Mutating a minibinder against a bacterial DUF86 domain-containing protein

The starting design is a 64-residue minibinder, two helices joined by a long acidic loop, that lies against a mostly helical surface of a bacterial DUF86 domain-containing protein. All structures and binding changes described here are computational predictions, not observations.

Target sequence: MTTAPKVWARLEFLVRVVRKECRHLLTTNARLFDGGLDLEQLRRLEETPDTAERVEAFVGRFGRLQDTVGDKLLPLLLALLGEKAGSAIDNLDLAERLGWIESTEDWMTMRNLRNQMVHEYVEDMQIFHEALWSGHRFVSRLTGSAENMLNEIERRNAER

Starting design: MTEEQMKRLESMIEEALEIYKDIQKRANGDDDDDDDDELVGWDPRDLENAIEEIEDFLTEVANQ

The binder's Glu15, Ile19, Trp42, Asp46, Asn49 and Ala50 gather around the target's Phe13. Around this patch, acidic binder side chains pair with the target's Arg10, Arg16, Lys20 and Lys72. Each mutant is made from the working design, which begins as this sequence and changes only when a mutation improves the predicted binding.

1. The binder's Val40, in the loop, rests against the target's Lys72 and Pro75 and has a backbone hydrogen bond with Arg10. How is predicted binding affected by V40Y? It isn't, really. The pose shifts, and Tyr40 keeps the hydrogen bond while meeting the target's Val7, Leu76 and Ala79. It seems to trade one patch for another of equal worth, and Val40 stays.

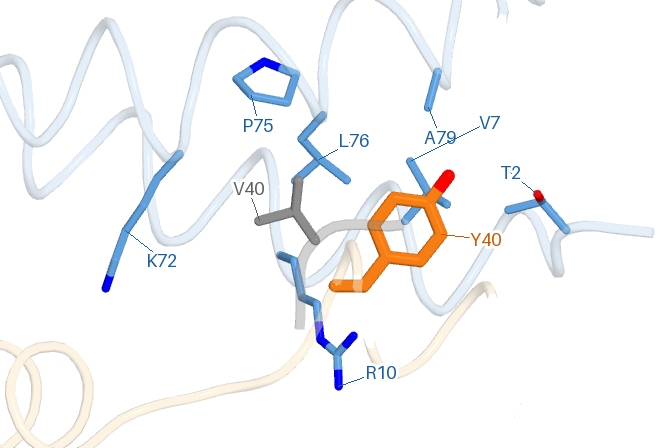
V40Y, with the old side chain gray, the new one orange and target residues blue, including Val7, Arg10, Lys72, Pro75, Leu76 and Ala79. Each close-up shows one of several predicted models, with close polar atoms joined by dashes; the text goes by what most predictions agree on, which may be fewer bonds.

2. The binder's Asp37 sits in the loop with no lasting target contact. Gain, loss or no change from the charge reversal D37K? No change is predicted. Lys37 finds no partner either, which probably explains why the charge matters so little.

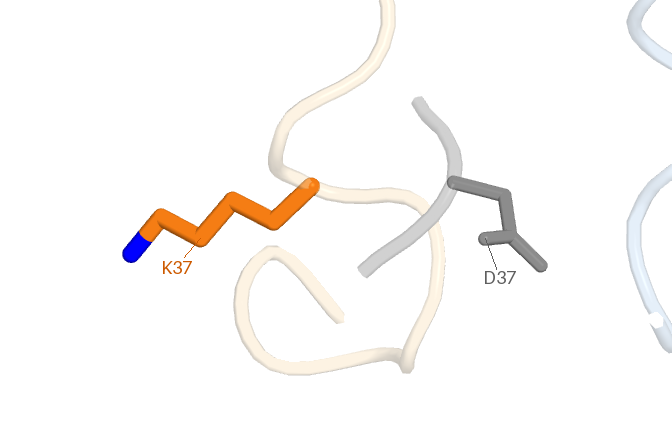
D37K, with the old binder laid onto the new pose and no target residue near enough to draw.

3. D56Q removes the charge from the binder's Asp56, which forms a salt bridge from the second helix to the target's Lys20. What is the predicted binding consequence? None. Gln56 lets go of the target, but the binder's Asn49 gains a hydrogen bond to Lys20, which may compensate.

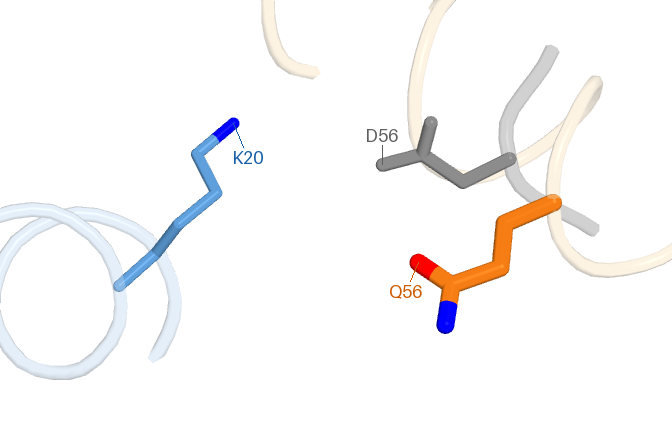
D56Q, shown with the target's Lys20.

4. V40A trims the binder's loop valine where it touches the target's Lys72 and Pro75. How does this change modelled binding? It leaves binding as is. Ala40 gives up that packing and retains the backbone hydrogen bond with the target's Arg10. Since alanine and tyrosine both pass, side-chain size seems unimportant here.

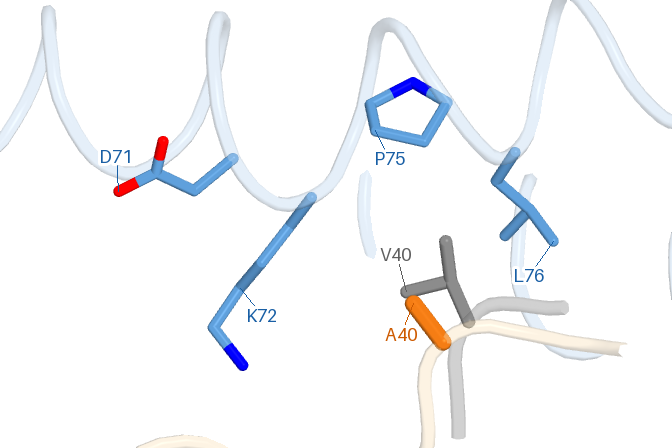
V40A, shown with the target's Asp71, Lys72, Pro75 and Leu76.

5. D37N turns the binder's unpartnered Asp37 into a neutral amide. Would this mutant be expected to hold the target more firmly? No, about as firmly as before. Asn37 also stays free of the target, consistent with the position's indifference to lysine. The working design is still the starting sequence.

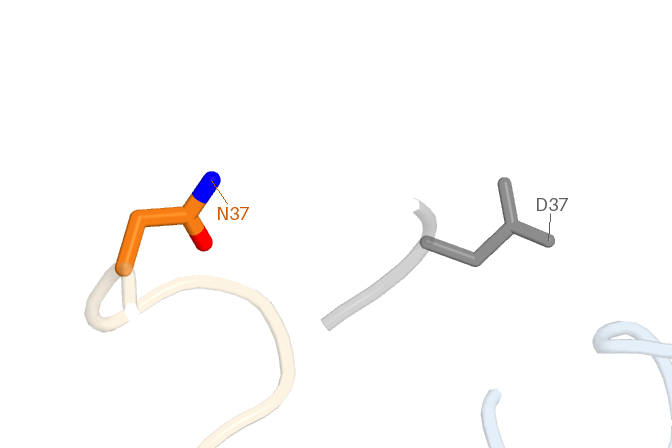
D37N, with the old binder overlaid on the new pose and no target residue within drawing range.

6. G41H adds a side chain at the binder's Gly41, a loop residue that only grazes the target's Arg10 and Lys72. Is predicted binding stronger or weaker? Stronger. His41 itself only brushes Arg10, but the pose shifts. The binder's Asp37 gains a hydrogen bond to the target's Thr2, and its Leu39 takes over from Val40 both the backbone bond with Arg10 and the packing against the target's Pro75. Replacing a flexible glycine may favor a better loop arrangement. G41H joins the working design.

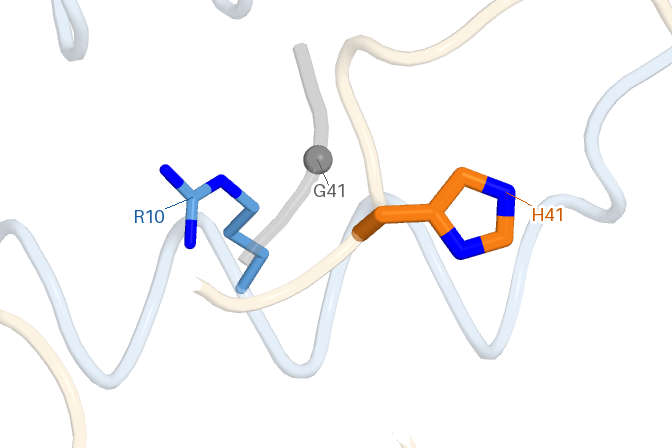
G41H, shown with the target's Arg10.

7. The binder's Trp42, in the loop, now lies against the target's Ala9, Arg10 and Phe13. How is computed binding affected by W42Y? Hardly at all. Tyr42 still covers Arg10 and Phe13, which may be enough. The Ala9 contact goes, as do the binder's Glu15 and Asn49 contacts with Phe13 and its Asp37 bond to the target's Thr2. Trp42 stays.

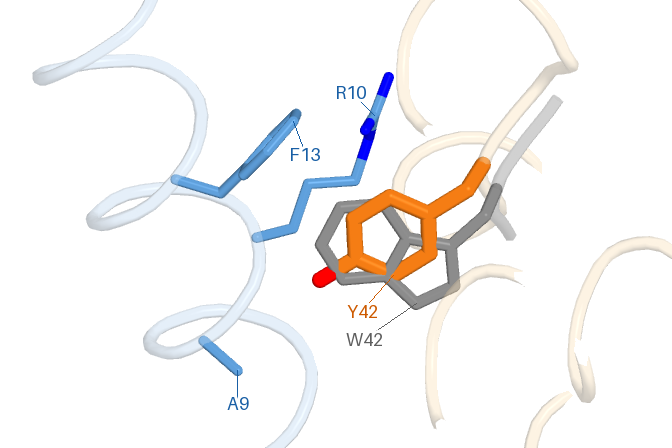
W42Y, shown with the target's Ala9, Arg10 and Phe13.

8. H41W puts a larger ring in place of the binder's His41, which lightly touches the target's Arg10. Gain, loss or no change in the prediction? Loss. Trp41 makes a backbone hydrogen bond with Arg10, but the binder's Leu39 loses its own, and its Asp37 and Val40 leave the target's Thr2. The bulky indole probably disturbs the loop arrangement that histidine allows.

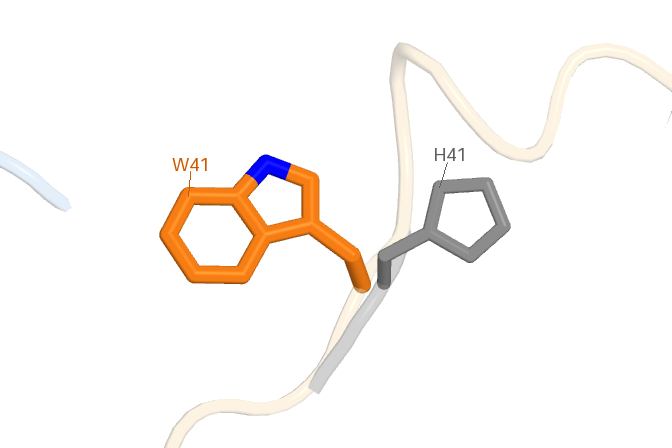
H41W, with no target residue close enough to draw.

9. The binder's Asp46, on the second helix, forms salt bridges with the target's Arg10 and Lys72 and touches Phe13. What word describes the predicted consequence of D46L? Decline, and a steep one. Leu46 settles against the target's Phe13, Leu14 and Lys72 as the pose shifts and the loop contacts rearrange. Hydrophobic packing apparently cannot replace a carboxylate between these positive side chains.

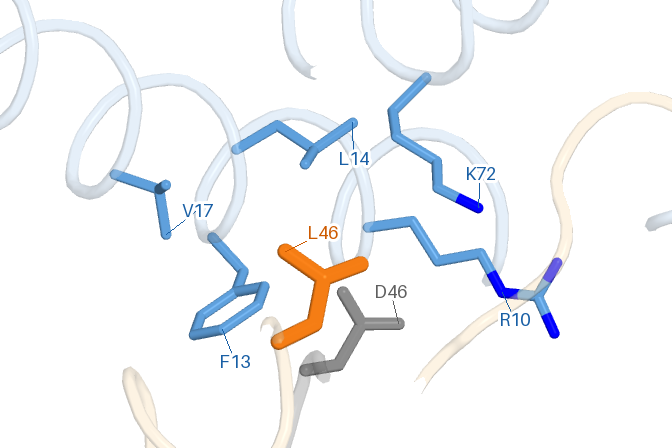
D46L, shown with the target's Arg10, Phe13, Leu14, Val17 and Lys72.

10. D46W replaces the same binder aspartate, the partner of the target's Arg10 and Lys72, with a large aromatic residue. Briefly, what does this do to predicted binding? It erodes binding severely. The mutant cannot be placed reliably on the target, so its contacts are unknown. As with leucine, the lost charge is a likely cause, perhaps compounded by crowding.

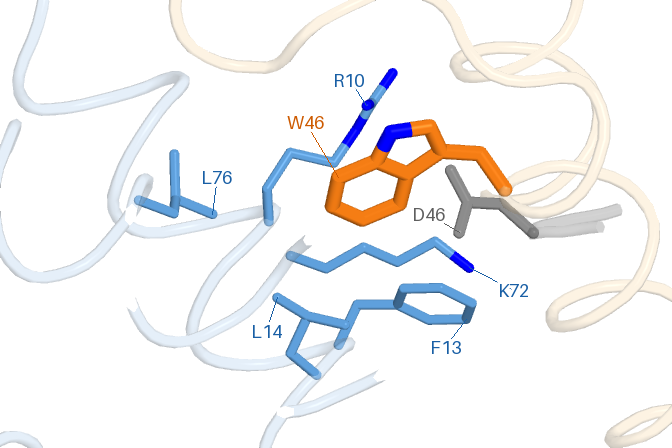
D46W, shown with the target's Arg10, Phe13, Leu14, Lys72 and Leu76.

11. The binder's Ile19 reaches from the first helix to the target's Phe13. With I19P, would the modelled binder hold on more firmly? No, far less firmly. Pro19 makes no lasting contact, and the binder's loop loses links to the target's Thr2 and Arg10. Proline lacks the backbone NH that a helix uses, so it probably distorts the helix as well as removing the packing.

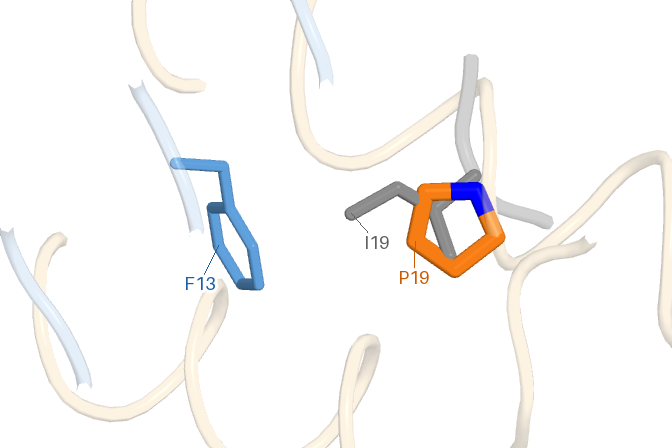
I19P, shown with the target's Phe13.

12. W42F puts a plain phenyl ring where the binder's Trp42 meets the target's Ala9, Arg10 and Phe13. Stronger or weaker binding in the prediction? Much weaker. Phe42 touches only Arg10, and the binder's Glu15 also comes off Phe13. Tyrosine is tolerated and keeps its hold on Phe13, so reaching that residue may matter more than simply being aromatic.

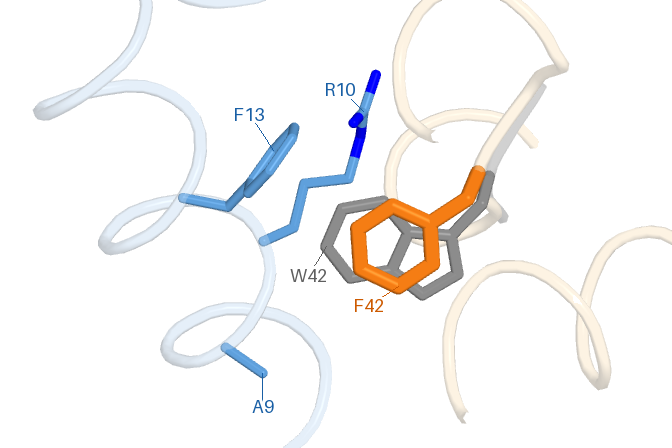
W42F, shown with the target's Ala9, Arg10 and Phe13.

13. The binder's Arg45, on the second helix, lies close to another positive residue, the target's Arg64. How is predicted binding affected by R45S? Negatively. Ser45 removes the pairing of like charges and forms a hydrogen bond to the target's Lys72. Both changes look favorable, so the contacts do not explain the loss.

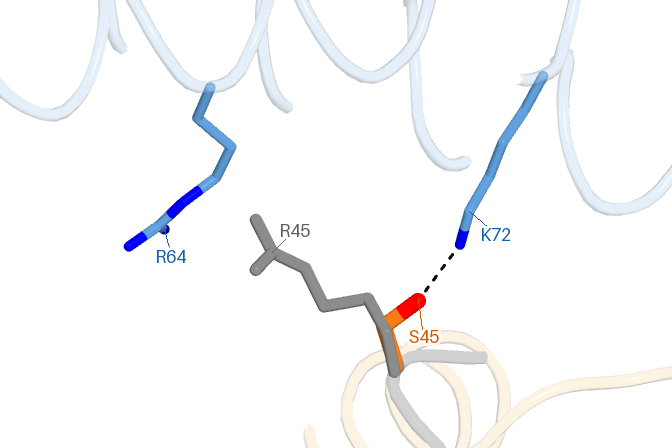
R45S, shown with the target's Arg64 and Lys72.

14. The binder's Leu39, in the loop, leans on the target's Pro75 and has a backbone hydrogen bond with Arg10. Gain, loss or no change from L39V? A predicted loss. Val39 keeps Pro75 but drops the hydrogen bond. The binder's Asp37 also leaves the target's Thr2, and its Val40 leaves Thr2 and Lys6. A shorter side chain that branches next to the backbone may suit this loop shape poorly.

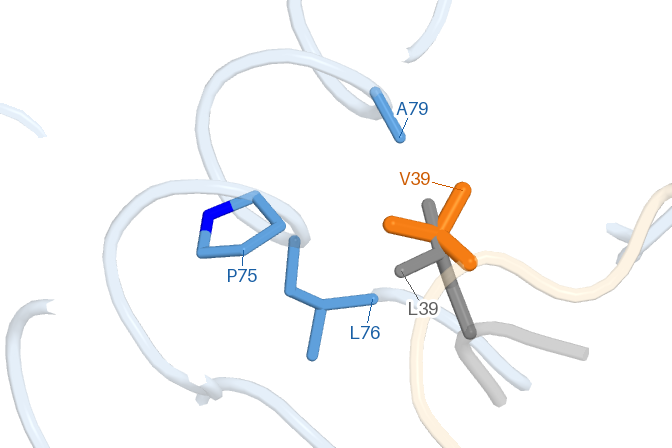
L39V, shown with the target's Pro75, Leu76 and Ala79.

15. D56E lengthens the binder's Asp56, a salt-bridge partner of the target's Lys20. What effect on binding is computed? None. Glu56 makes the same bridge. Glutamine is tolerated too, suggesting that this position contributes little, perhaps because the binder's Glu52 also pairs with Lys20.

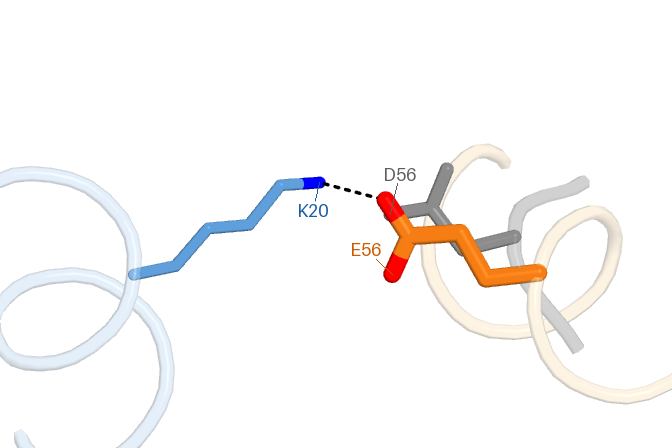
D56E, shown with the target's Lys20.

16. D43E lengthens the binder's Asp43, which forms a salt bridge from the loop to the target's Lys72. How, in short, does predicted binding respond? It weakens. Glu43 keeps the bridge and lies along Lys72, but the pose shifts. The binder's Val40 and Trp42 find new packing, while its Asp37 loses the target's Thr2 and its Leu39 loses the target's Arg10 and Pro75. The extra methylene seems to push the loop out of register.

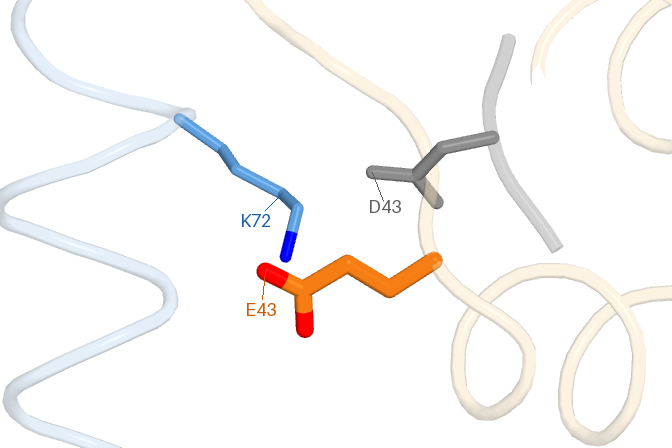
D43E, shown with the target's Lys72.

17. The binder's Asp33 lies in the loop's acidic stretch without a stable target partner. Would D33E be expected to give a firmer hold? No, about the same hold as before. Glu33 is equally unengaged, which probably explains the result. The binder's Trp42 slips off the target's Ala9 at no evident cost.

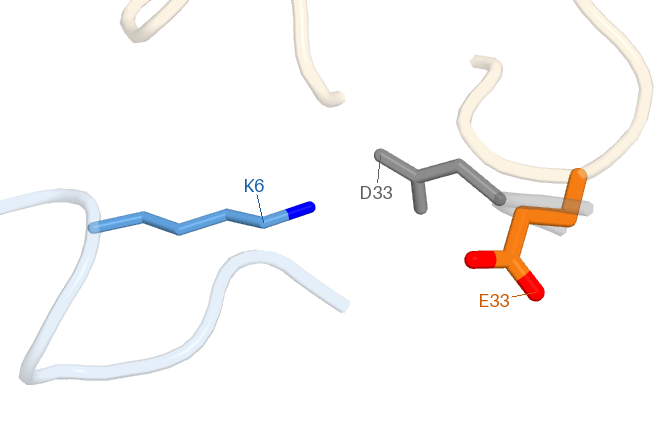
D33E, shown with the target's Lys6.

18. N49F places an aromatic ring on the second helix, where the binder's Asn49 touches the target's Phe13 and Val17. Which word fits the modelled binding, stronger or weaker? Stronger. Phe49 keeps those contacts and extends to the target's Arg16 and Lys20. The ring probably suits this nonpolar patch and the hydrocarbon stems of the basic residues better than an amide does. That appears to outweigh losing the binder's Leu39 backbone bond with the target's Arg10 and its Ala50 contact with Phe13. N49F joins the working design.

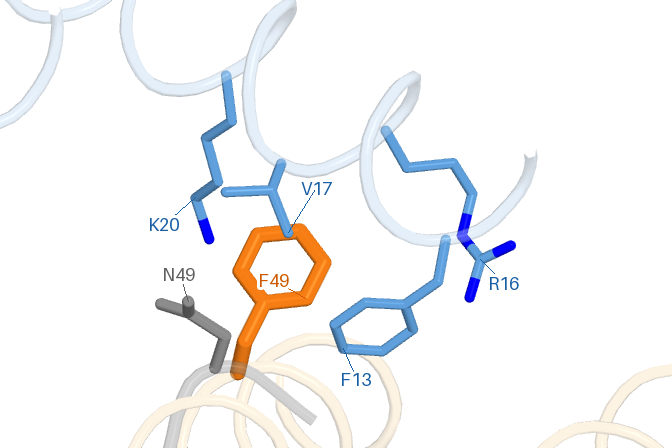
N49F, shown with the target's Phe13, Arg16, Val17 and Lys20.

19. The binder's Glu48 sits on the second helix and makes no regular contact with the target. How is predicted binding affected by E48A? Not appreciably. Ala48 makes none either, so the position seems to lie outside the interface, and Glu48 stays.

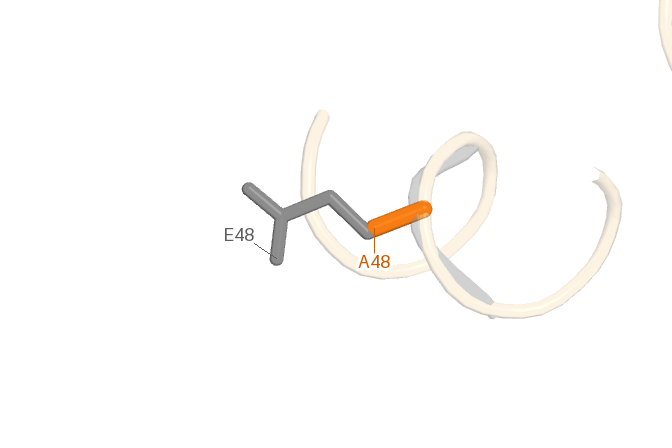
E48A, with no target residue near enough to draw.

The best design overall carries G41H and N49F. It is predicted to bind far better than the starting design, and its interface is modelled with confidence.

Final design: MTEEQMKRLESMIEEALEIYKDIQKRANGDDDDDDDDELVHWDPRDLEFAIEEIEDFLTEVANQ

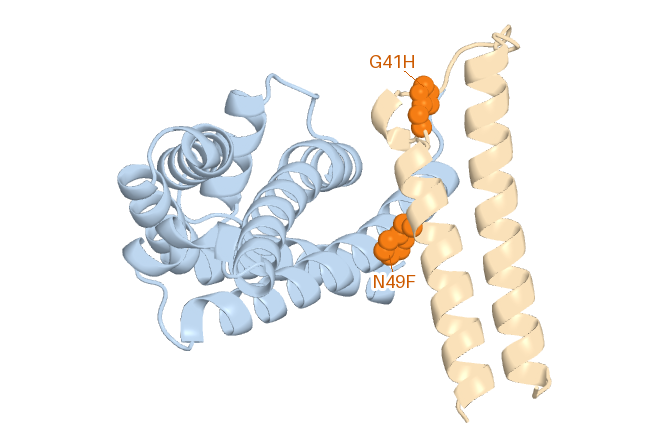
The whole final complex, with the target pale blue, the binder pale orange and the side chains changed by G41H and N49F as orange spheres.

The predictions favor a binder that surrounds the target's Phe13 with large, mostly nonpolar side chains. These are Ile19 on an intact first helix, tryptophan or tyrosine at position 42, and Phe49, which also covers the target's Arg16, Val17 and Lys20. Proline at binder position 19 and phenylalanine at 42 carry heavy predicted penalties.

Around that core, they favor acids facing the target's basic residues. The binder's Asp46, between the target's Arg10 and Lys72, appears especially important, and neither leucine nor tryptophan can stand in for it. At binder position 43, aspartate is preferred to the longer glutamate. The binder's Glu15 and Glu53 pair with the target's Arg16, and its Glu52 with Lys20, though these positions are untested. The binder's Arg45 fares better than serine despite the positive charge nearby.

In the binder's loop, the predictions favor histidine at 41 over glycine or tryptophan, and leucine at 39 over valine, probably because they help lay the loop against the target's N-terminal end. Binder positions 33, 48 and 56 tolerate the mutations tried. So do 37 and 40, but those results come from the loop with Gly41, and they may not hold once His41 gives these residues new partners.